# Mutating an antibody Fv against a Pseudomonas CdiI immunity protein

An arginine on a helix was the most distinctive residue of this site, offering both a positive charge to pair with and a long stem to pack against. The target was a CdiI immunity protein domain-containing protein from Pseudomonas, and the binder was an antibody Fv. All structures and outcomes here were computed, not measured.

Target sequence: MNTEFPELHDFFGAYFHQDWSAEHESAEQVLEAFLAESDVEILKAVQQELSILLGKKKNELELKEYLLKELSCYYSYWNTWEAGEVWLRHIASRLNFTIDSLC

Starting Fv: VH: EVQLVQSGAEVKKPGSSVKVSCKASGGSFSNSTFSWVRQAPGQGLEWMGAIIPLFDDTNYAQKFQGRVTITADESTSTAYMELSSLRSEDTAVYYCARGYDFPWLIIYWGQGTLVTVSS VL: NFMLTQPHSVSESPGKTVTISCTRSSGSTRISLVQWYQQRPGSAPTTVIYEADYRPSGVPDRFSGSIDSSSNSASLTISGLKTEDEADYYCQSADYSTDRGIFGGGTKLTVL

Modelled complex:
């Protein structure tokens, strides 16, 4: 369990677990499912923690290891995204857009 | 709802500076990215730079490096763009823009502020 | 550094479909990095597509975006054309390494 980012750990561990691709056709479908299923307070909690993580400015190697080892993220984002930071910023933009549309 | 309201048109002389304000309402100010885009008469859009207020993190287009300063004031929910050493080529409409997490991704646009630089 | 090239103008009849291209001069086009903006005469731009194919709230689903990595390009497709779609359309991408935005030159769409 990651005690620094418990909401991110729950998000990545539940949605991007080892068998995520058996449940969804794409990583974008996984993200959209989370956005659609979650109440706004969960979305805000994940958004807040993601903002803090991004603000730490981890380099790509640090971020790649952190996502897997500390956040239980089993998505190989580097096959689609130029960097983990770009993928995380994409998630953050989707969260912020969704929260603003609900509030 | 998200809205961006910019300060009014300005007429400036060469060599002076202009500071345009952009009042934001709706959404989270600190979680947004505020960027500035200009458009000279009859021309296309030109990205100038952005700020992510949560981190006070600025990024400027190389063309404007050294002449542009972008700031944000969370207490008033207002972003600012100041352009110094004005020339006639700086005559343009200046747009405030708002997005999330990328300094260049724009979802919401202000109404624009015409800045005219003439002697 | 790269440039984004758009056709200067395109035209099509009401009810038809038009596609506006946006081609990157060097490097590779990333789907997540492409936005499309609409600007009617005398008005501020509005965002019609962000991150390649997402529509902001209020944008009709007849607006769609796509990426063709093999041609290093993005496209905006507008189906069921209406006279109100007559506008300038700008694509935008970014140099991720510098976090700087880059606009295409714009395309004037005429609905005849």
């Amino acid at each position: 369990m990651n005690t620094e980012f418990p909401e991110l750990h729950d998000f990545f561990g539940a949605y991007f677990h080892q068998d995520w691709s058996a449940e969804h056709e794409s990583a974008e479908q996984v993200l959209e499912a989370f956005l659609a299923e979650s109440d706004v307070e969960i979305l805000k909690a994940v958004q807040q923690e993601l903002s803090i993580l991004l603000g730490k400015k981890k380099n790509e190697l640090e971020l790649k290891e952190y996502l897997l080892k500390e956040l239980s993220c089993y998505y190989s984002y580097w096959n689609t995204w130029e960097a983990g930071e770009v993928w995380l910023r994409h998630i953050a933009s989707r969260l912020n857009f969704t929260i603003d549309s609900l509030c | 709802e998200v809205q961006l309201v910019q300060s009014g048109a300005e007429v400036k002389k060469p060599g002076s500076s202009v500071k345009v304000s952009c009042k934001a309402s709706g959404g989270s100010f600190s979680n947004s990215t505020f960027s500035w885009v200009r458009q000279a008469p009859g021309q296309g859009l030109e990205w100038m730079g952005a700020i992510i207020p949560l981190f006070d993190d600025t990024n400027y287009a190389q063309k404007f490096q050294g002449r542009v300063t972008i700031t944000a004031d969370e207490s008033t929910s207002t972003a600012y763009m100041e352009l110094s050493s004005l020339r006639s080529e700086d005559t343009a409409v200046y747009y405030c823009a708002r997005g999330y997490d990328f300094p260049w991704l724009i979802i919401y646009w202000g109404q624009g502020t015409l800045v005219t630089v003439s002697s | 550094n790269f440039m984004l090239t758009q056709p200067h103008s395109v035209s099509e009849s009401p009810g038809k479909t038009v596609t506006i291209s946006c081609t990157r001069s060097s490097g590779s086009t990333r789907i997540s990095l492409v936005q499309w903006y609409q600007q009617r005469p005398g008005s501020a731009p509005t965002t019609v597509i962000y991150e390649a194919d997402y529509r902001p709230s209020g944008v009709p689903d007849r607006f769609s975006g796509s990426i063709d990595s093999s041609s290093n390009s993005a496209s905006l497709t507008i189906s069921g054309l209406k006279t109100e779609d007559e506008a300038d359309y700008y694509c935008q991408s970014a140099d991720y390494s510098t976090d700087r935005g880059i606009f295409g030159g714009g395309t004037k769409l005429t609905v005849l």

Numbering runs sequentially along each chain and follows no antibody scheme. At the start, that arginine, target R89, paired with light-chain D99 and lay against heavy-chain D101 and F102. CDR-H3 covered the target helix from V86 to D100, CDR-H2 reached target G55 and K57, and the light chain met residues including target E82, H90 and R94. Each mutant was made from the running best and compared with it.

## Heavy-chain P103→S

Heavy-chain P103, in CDR-H3, only grazed target R89. With serine there, the modelled interface deteriorated sharply, and the mutation was dropped. No reliable pose emerged. Since proline made so little contact, its job may have been to hold the loop in shape by restricting the backbone.

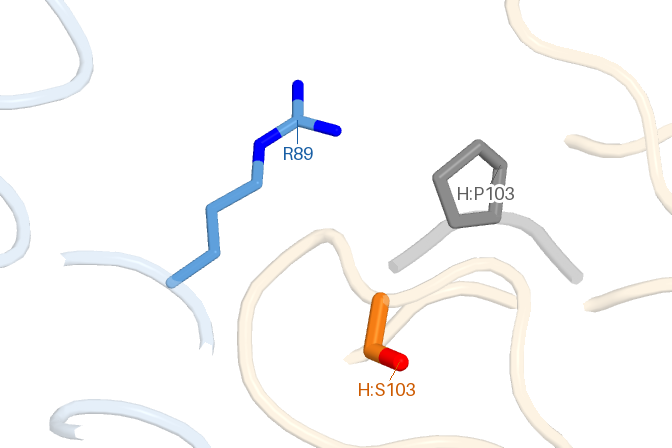
Heavy-chain P103→S laid onto the earlier pose near target R89, with the old side chain gray, the new one orange and the target blue. Each close-up shows one of several predicted models, with close polar atoms joined by dashes; only those that persist from model to model count as bonds in the text.

## Light-chain S32→Q

In CDR-L1, light-chain S32 had no lasting contact with the target. The mutant outperformed the start in silico and became the running best. Glutamine hydrogen-bonded to the backbone of target T80 and rested against W81, while light-chain L33 gained contact with target H90. The longer side chain probably spanned a gap that serine could not.

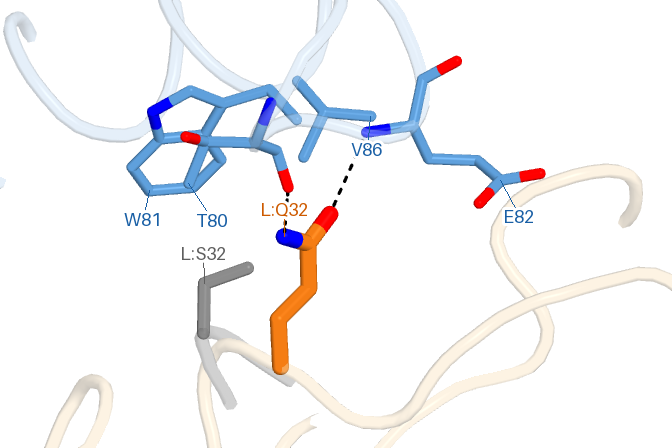
Light-chain S32→Q with target T80, W81, E82 and V86.

## Light-chain T29→S

Light-chain T29, also in CDR-L1, lay against target E82. The modelled interface was essentially unchanged by the mutation, so threonine stayed. Serine hydrogen-bonded to the same glutamate, suggesting that threonine's methyl group was dispensable.

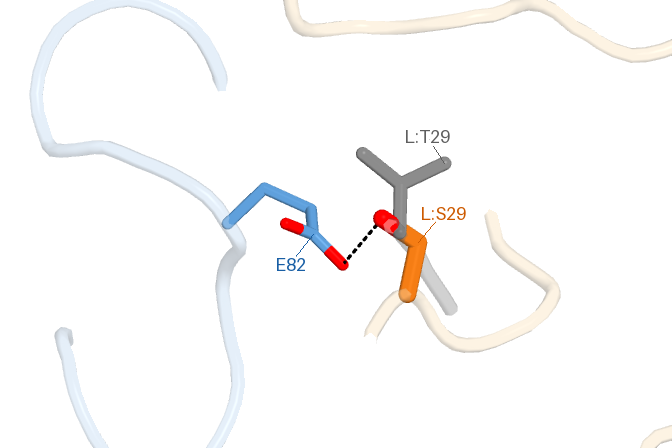
Light-chain T29→S beside target E82.

## Light-chain Y54→K

Light-chain Y54, in CDR-L2, hydrogen-bonded to target E28 and E32 and leaned on E32 and R94. Lysine underperformed in silico and was not kept. It formed a salt bridge with target E28 but also put its positive charge against target R94. That repulsion and the missing ring may have outweighed the new pairing.

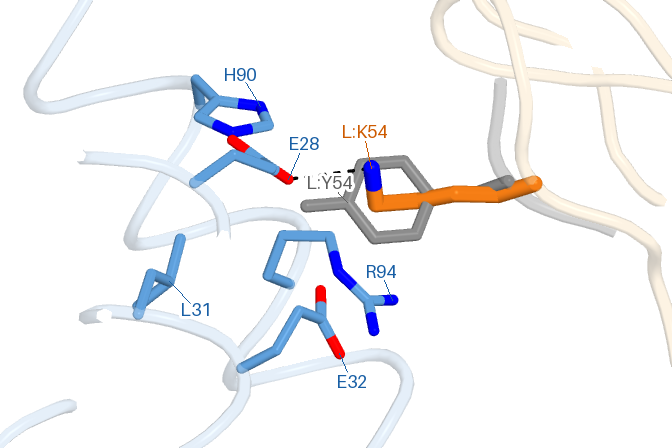
Light-chain Y54→K among target E28, E32, H90 and R94.

## Heavy-chain D57→E

In the running best, heavy-chain D57 of CDR-H2 only just reached target K57. The modelled interface improved with glutamate, which was carried forward. It formed salt bridges with target K57 and R89, so the extra methylene probably placed the same charge within reach of both.

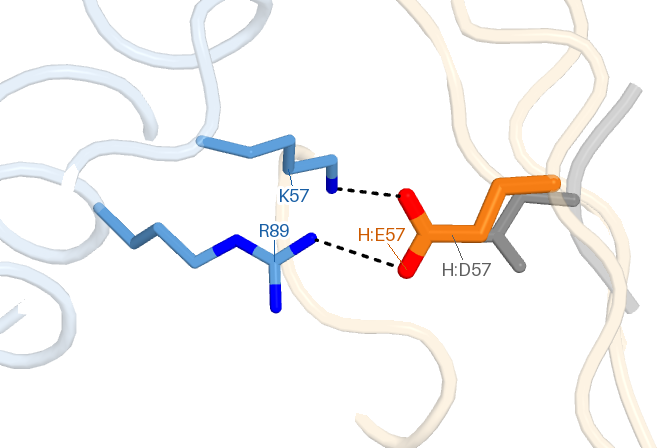
Heavy-chain D57→E with target K57 and R89.

## Heavy-chain Y108→F with light-chain R30→L and Y50→L

Heavy-chain Y108 in CDR-H3 brushed target F97, and light-chain R30 in CDR-L1 skimmed target N79 through E82. Light-chain Y50, a framework residue, hydrogen-bonded to target R94 and lay against F97. Together the mutations underperformed in silico and were set aside.

Heavy-chain F108 and light-chain L30 made no stable contact, while light-chain L50 retained only target F97. Light-chain E51 and D53 gained salt bridges to target R94, but light-chain Y54 lost target E28 and E32. No single mutation could be blamed.

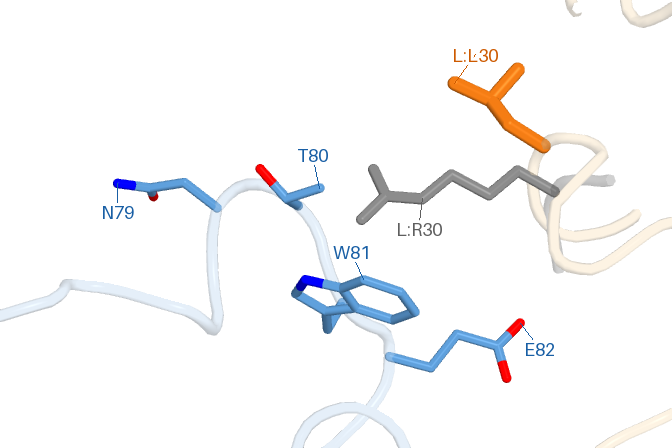
Light-chain R30→L near target N79, T80, W81 and E82.

## Heavy-chain F55→P, Y100→L and D101→E

Heavy-chain F55 in CDR-H2 covered target S51, L54 and G55. In CDR-H3, heavy-chain Y100 lay along target S93, N96 and F97 and hydrogen-bonded to D100. Heavy-chain D101 sat against target A92, with hydrogen bonds to R89, S93 and N96.

The modelled interface deteriorated severely, and the mutant was discarded without yielding a dependable pose. Removing the aromatic rings, constraining CDR-H2 with proline or lengthening the aspartate could each have contributed.

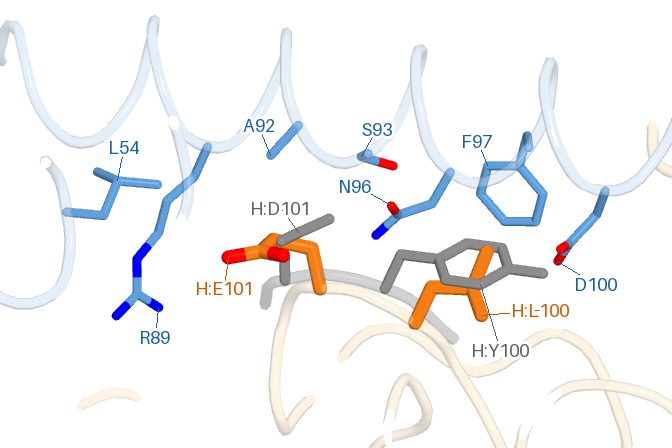
Heavy-chain D101→E and Y100→L with target R89, A92, S93, N96, F97 and D100.

## Heavy-chain F102→Y

The ring of heavy-chain F102, in CDR-H3, nestled against target V86, R89 and H90. Tyrosine underperformed by a wide margin in silico, so phenylalanine remained. The mutant could not be placed with confidence. One possibility is that the added hydroxyl found neither room nor a partner.

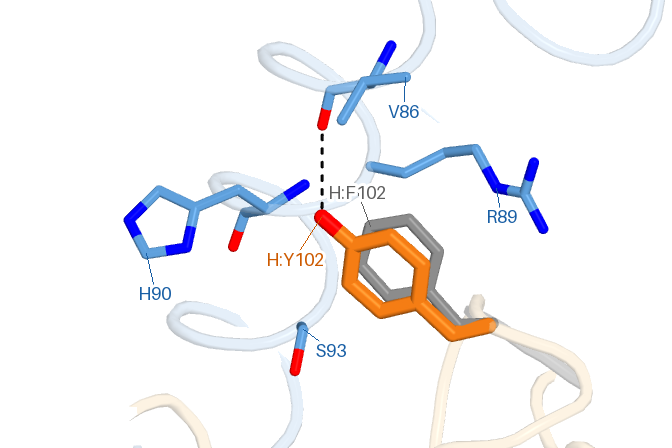
Heavy-chain F102→Y with target V86, R89, H90 and S93.

## Heavy-chain F102→S

Serine next replaced the same ring on target V86, R89 and H90. The modelled interface deteriorated, though less than with tyrosine, and the running best stood. Serine touched only target R89, and heavy-chain D101 lost its hold on target S93. New contacts elsewhere, including heavy-chain W104 against target R89, apparently did not make up for the lost packing.

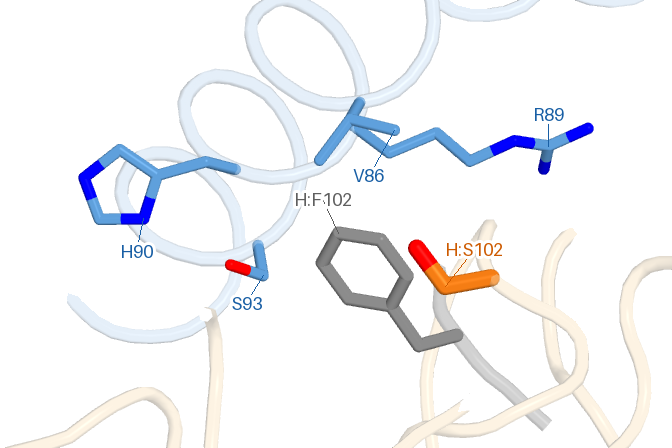
Heavy-chain F102→S facing target V86, R89, H90 and S93.

## Heavy-chain G27→S and I107→W with light-chain Y54→N

Heavy-chain G27 in CDR-H1 scarcely met target D100, and heavy-chain I107 in CDR-H3 rested on target F97. Light-chain Y54 engaged target E28, E32, H90 and R94. This mutant underperformed heavily in silico and was dropped.

The serine hydrogen-bonded to target D100 and the tryptophan stayed on F97, but the asparagine only grazed target E32 and R94. Light-chain Y50 also lost its bond to target R94. Either the missing tyrosine or the bulky tryptophan might have been costly, but the mutations were not tested separately.

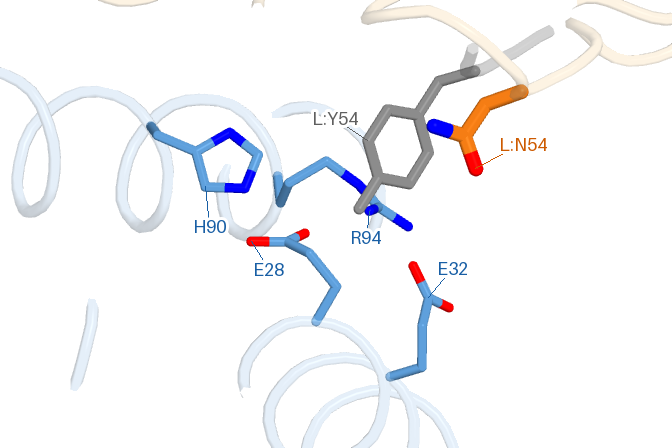
Light-chain Y54→N with target E28, E32, H90 and R94.

## Heavy-chain F55→Y

Heavy-chain F55 lay across target S51, L54 and G55. With tyrosine, the modelled interface improved greatly, giving a new running best. The ring kept target S51 and L54 and traded G55 for R89, while its own backbone hydrogen-bonded to target K57. Heavy-chain L54 also settled against target S51, and heavy-chain E57 against target K57. The hydroxyl showed no hydrogen bond of its own, so the gain may have come from better seating of the whole loop.

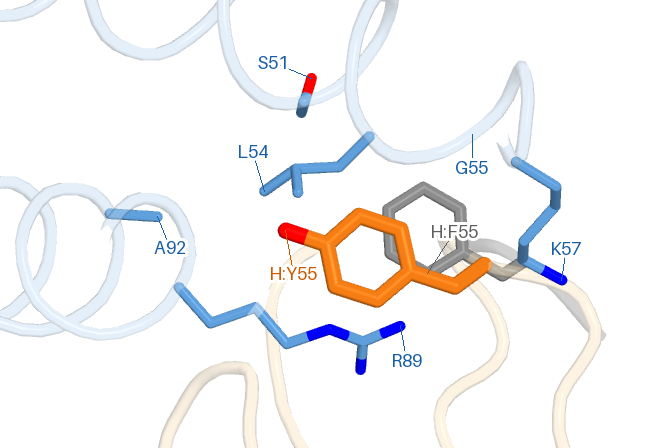
Heavy-chain F55→Y with target S51, L54, G55, K57 and R89.

## Heavy-chain S30→R and L54→I with light-chain Y50→L

Heavy-chain S30 in CDR-H1 had no persistent contact, and heavy-chain L54 in CDR-H2 touched target S51. Light-chain Y50 bonded to target R94 and lay on F97. The combination outperformed the running best in silico, and all three mutations were kept.

The arginine found no steady partner, the isoleucine only brushed target S51, and the leucine kept target F97 without the R94 bond, so these contacts did not explain the gain. It may have been indirect, since heavy-chain N31 gained hydrogen bonds to target Q47 and N96, and heavy-chain L105 reached target F97. Light-chain Y50→L had also appeared in an underperforming mutant, and its own effect remained unknown.

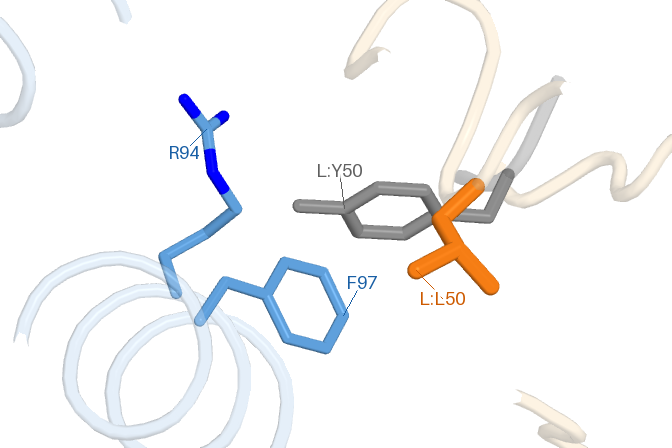
Light-chain Y50→L beside target R94 and F97.

## Light-chain Q32→H

At this stage, light-chain Q32 rested against target W81. Histidine made the modelled interface deteriorate, and glutamine was retained. The new residue hydrogen-bonded to target E82 but left W81, and light-chain T29 lost its contact with target E82. Neither serine nor histidine had settled on that tryptophan, which suggests that glutamine's flexible reach mattered.

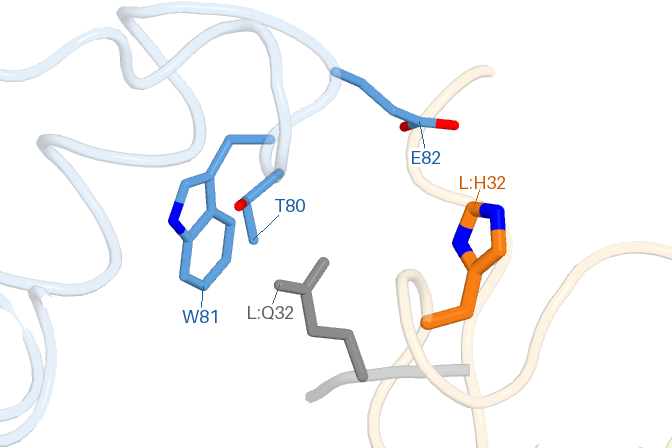
Light-chain Q32→H with target T80, W81 and E82.

## Heavy-chain D101→F

Heavy-chain D101 sat on target A92 and S93 and hydrogen-bonded to N96 and the S93 backbone, while its own backbone bonded to target R89. Phenylalanine underperformed markedly in silico and was rejected. It kept the backbone bond and pressed against target S51, R89 and A92, but the bonds to S93 and N96 disappeared, and heavy-chain Y55 came off target R89. Hydrophobic bulk was apparently a poor substitute for a compact polar group.

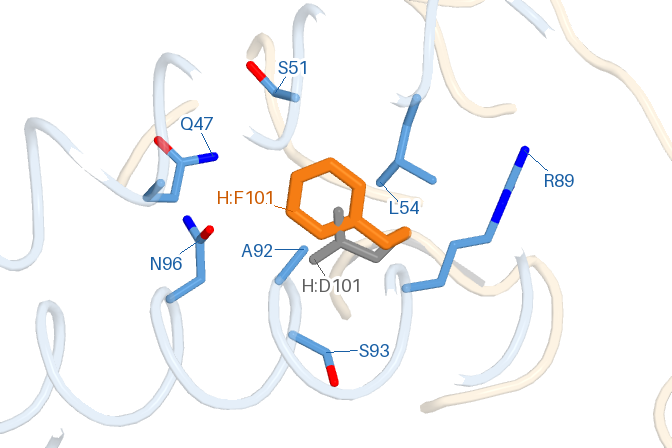
Heavy-chain D101→F among target S51, R89, A92, S93 and N96.

## Light-chain T29→I

Light-chain T29 still leaned on target E82. The modelled interface deteriorated with isoleucine, so threonine stayed. Isoleucine made no lasting contact, and some heavy-chain contacts with target K57, N96 and F97 were lost too. Given that serine was tolerated, a small hydroxyl-bearing residue seemed to suit this spot beside a carboxylate.

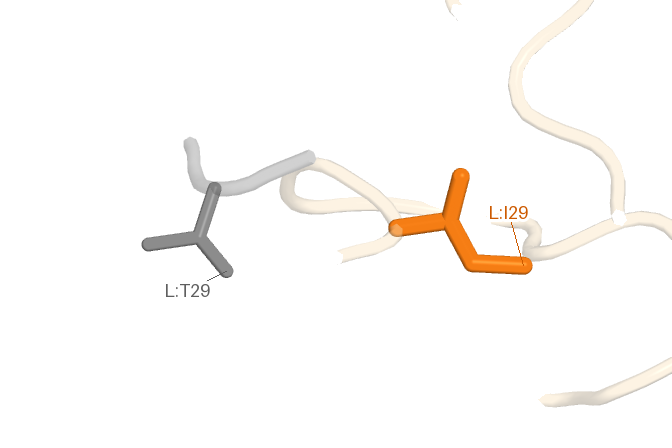
Light-chain T29→I, with the old binder laid onto the new pose and no target residue close enough to draw.

## Heavy-chain F102→L

Heavy-chain F102 continued to span target V86, R89 and H90. In silico, leucine underperformed severely and was not adopted. It reached only target R89, and heavy-chain Y55 lost contact with target S51 and K57. With tyrosine and serine also falling short, the site probably favored phenylalanine's particular flat, nonpolar shape. The contacts did not clearly explain why leucine cost more than serine, which was tested on an earlier running best.

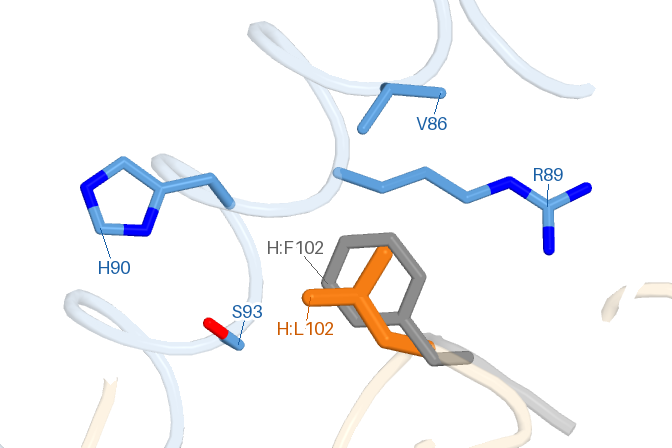
Heavy-chain F102→L with target V86, R89, H90 and S93.

## Heavy-chain D101→T and F102→Y with light-chain E51→T

Between them, heavy-chain D101 and F102 gripped the target helix from V86 to N96. Light-chain E51, in CDR-L2, hydrogen-bonded to target H90 and S93 and touched F97. A large deterioration of the modelled interface followed, and the mutant was discarded. It gave no trustworthy pose. Heavy-chain F102→Y had behaved the same way alone and may have been sufficient, so little could be learned about the threonines.

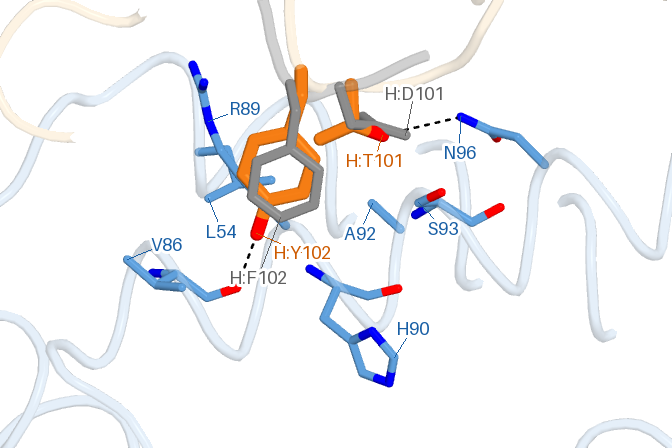
Heavy-chain D101→T and F102→Y with target V86, R89, H90, A92, S93 and N96.

## Heavy-chain Y100→F

Heavy-chain Y100 lay against target N96, F97 and D100, hydrogen-bonding to the last. The mutant came out about level in silico, and tyrosine was left in place. Phenylalanine preserved the packing without that bond, while heavy-chain Y108 picked up a bond to target D100. The ring probably mattered more than the hydroxyl, although this compensation may have hidden a cost.

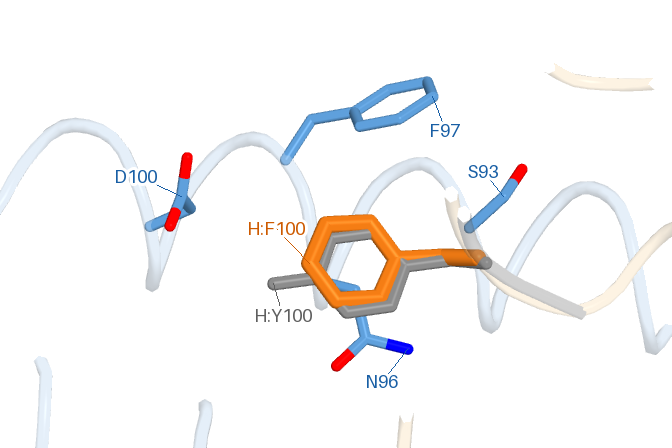
Heavy-chain Y100→F with target S93, N96, F97 and D100.

## The overall best design

The best design carried heavy-chain S30→R, L54→I, F55→Y and D57→E, plus light-chain S32→Q and Y50→L. It far outperformed the start in silico, and its interface was predicted with confidence.

Final Fv: VH: EVQLVQSGAEVKKPGSSVKVSCKASGGSFRNSTFSWVRQAPGQGLEWMGAIIPIYDETNYAQKFQGRVTITADESTSTAYMELSSLRSEDTAVYYCARGYDFPWLIIYWGQGTLVTVSS VL: NFMLTQPHSVSESPGKTVTISCTRSSGSTRIQLVQWYQQRPGSAPTTVILEADYRPSGVPDRFSGSIDSSSNSASLTISGLKTEDEADYYCQSADYSTDRGIFGGGTKLTVL

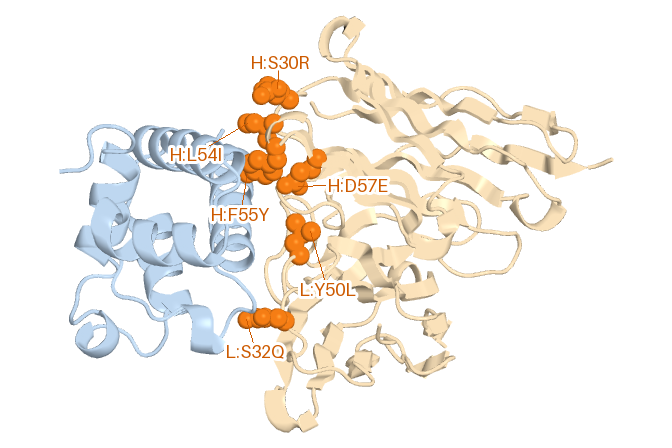
The whole final complex, with the target pale blue, the binder pale orange and side chains that differ from the start as orange spheres.

## What this target wants from a binder

The predictions favored a CDR-H3 fitted closely to the target helix from V86 to D100. That meant phenylalanine at heavy-chain 102 against target V86, R89 and H90, aspartate at heavy-chain 101 for target S93 and N96, and proline at heavy-chain 103, probably for loop shape. Either tyrosine or phenylalanine served at heavy-chain 100.

Around this core, the predictions favored tyrosine at heavy-chain 55 and glutamate at heavy-chain 57, both engaging target K57 and R89. On the light chain, they preferred glutamine at 32 against target W81, threonine or serine at 29 beside target E82, and tyrosine over lysine at 54. Target F97 ended up in largely nonpolar surroundings, including heavy-chain L105 and I107 and light-chain L50, though their separate contributions were untested.

On these predictions, the things to avoid were serine at heavy-chain 103, a bulky ring at heavy-chain 101, even conservative replacements at heavy-chain 102, a hydrophobic residue at light-chain 29 and a positive charge beside target R94.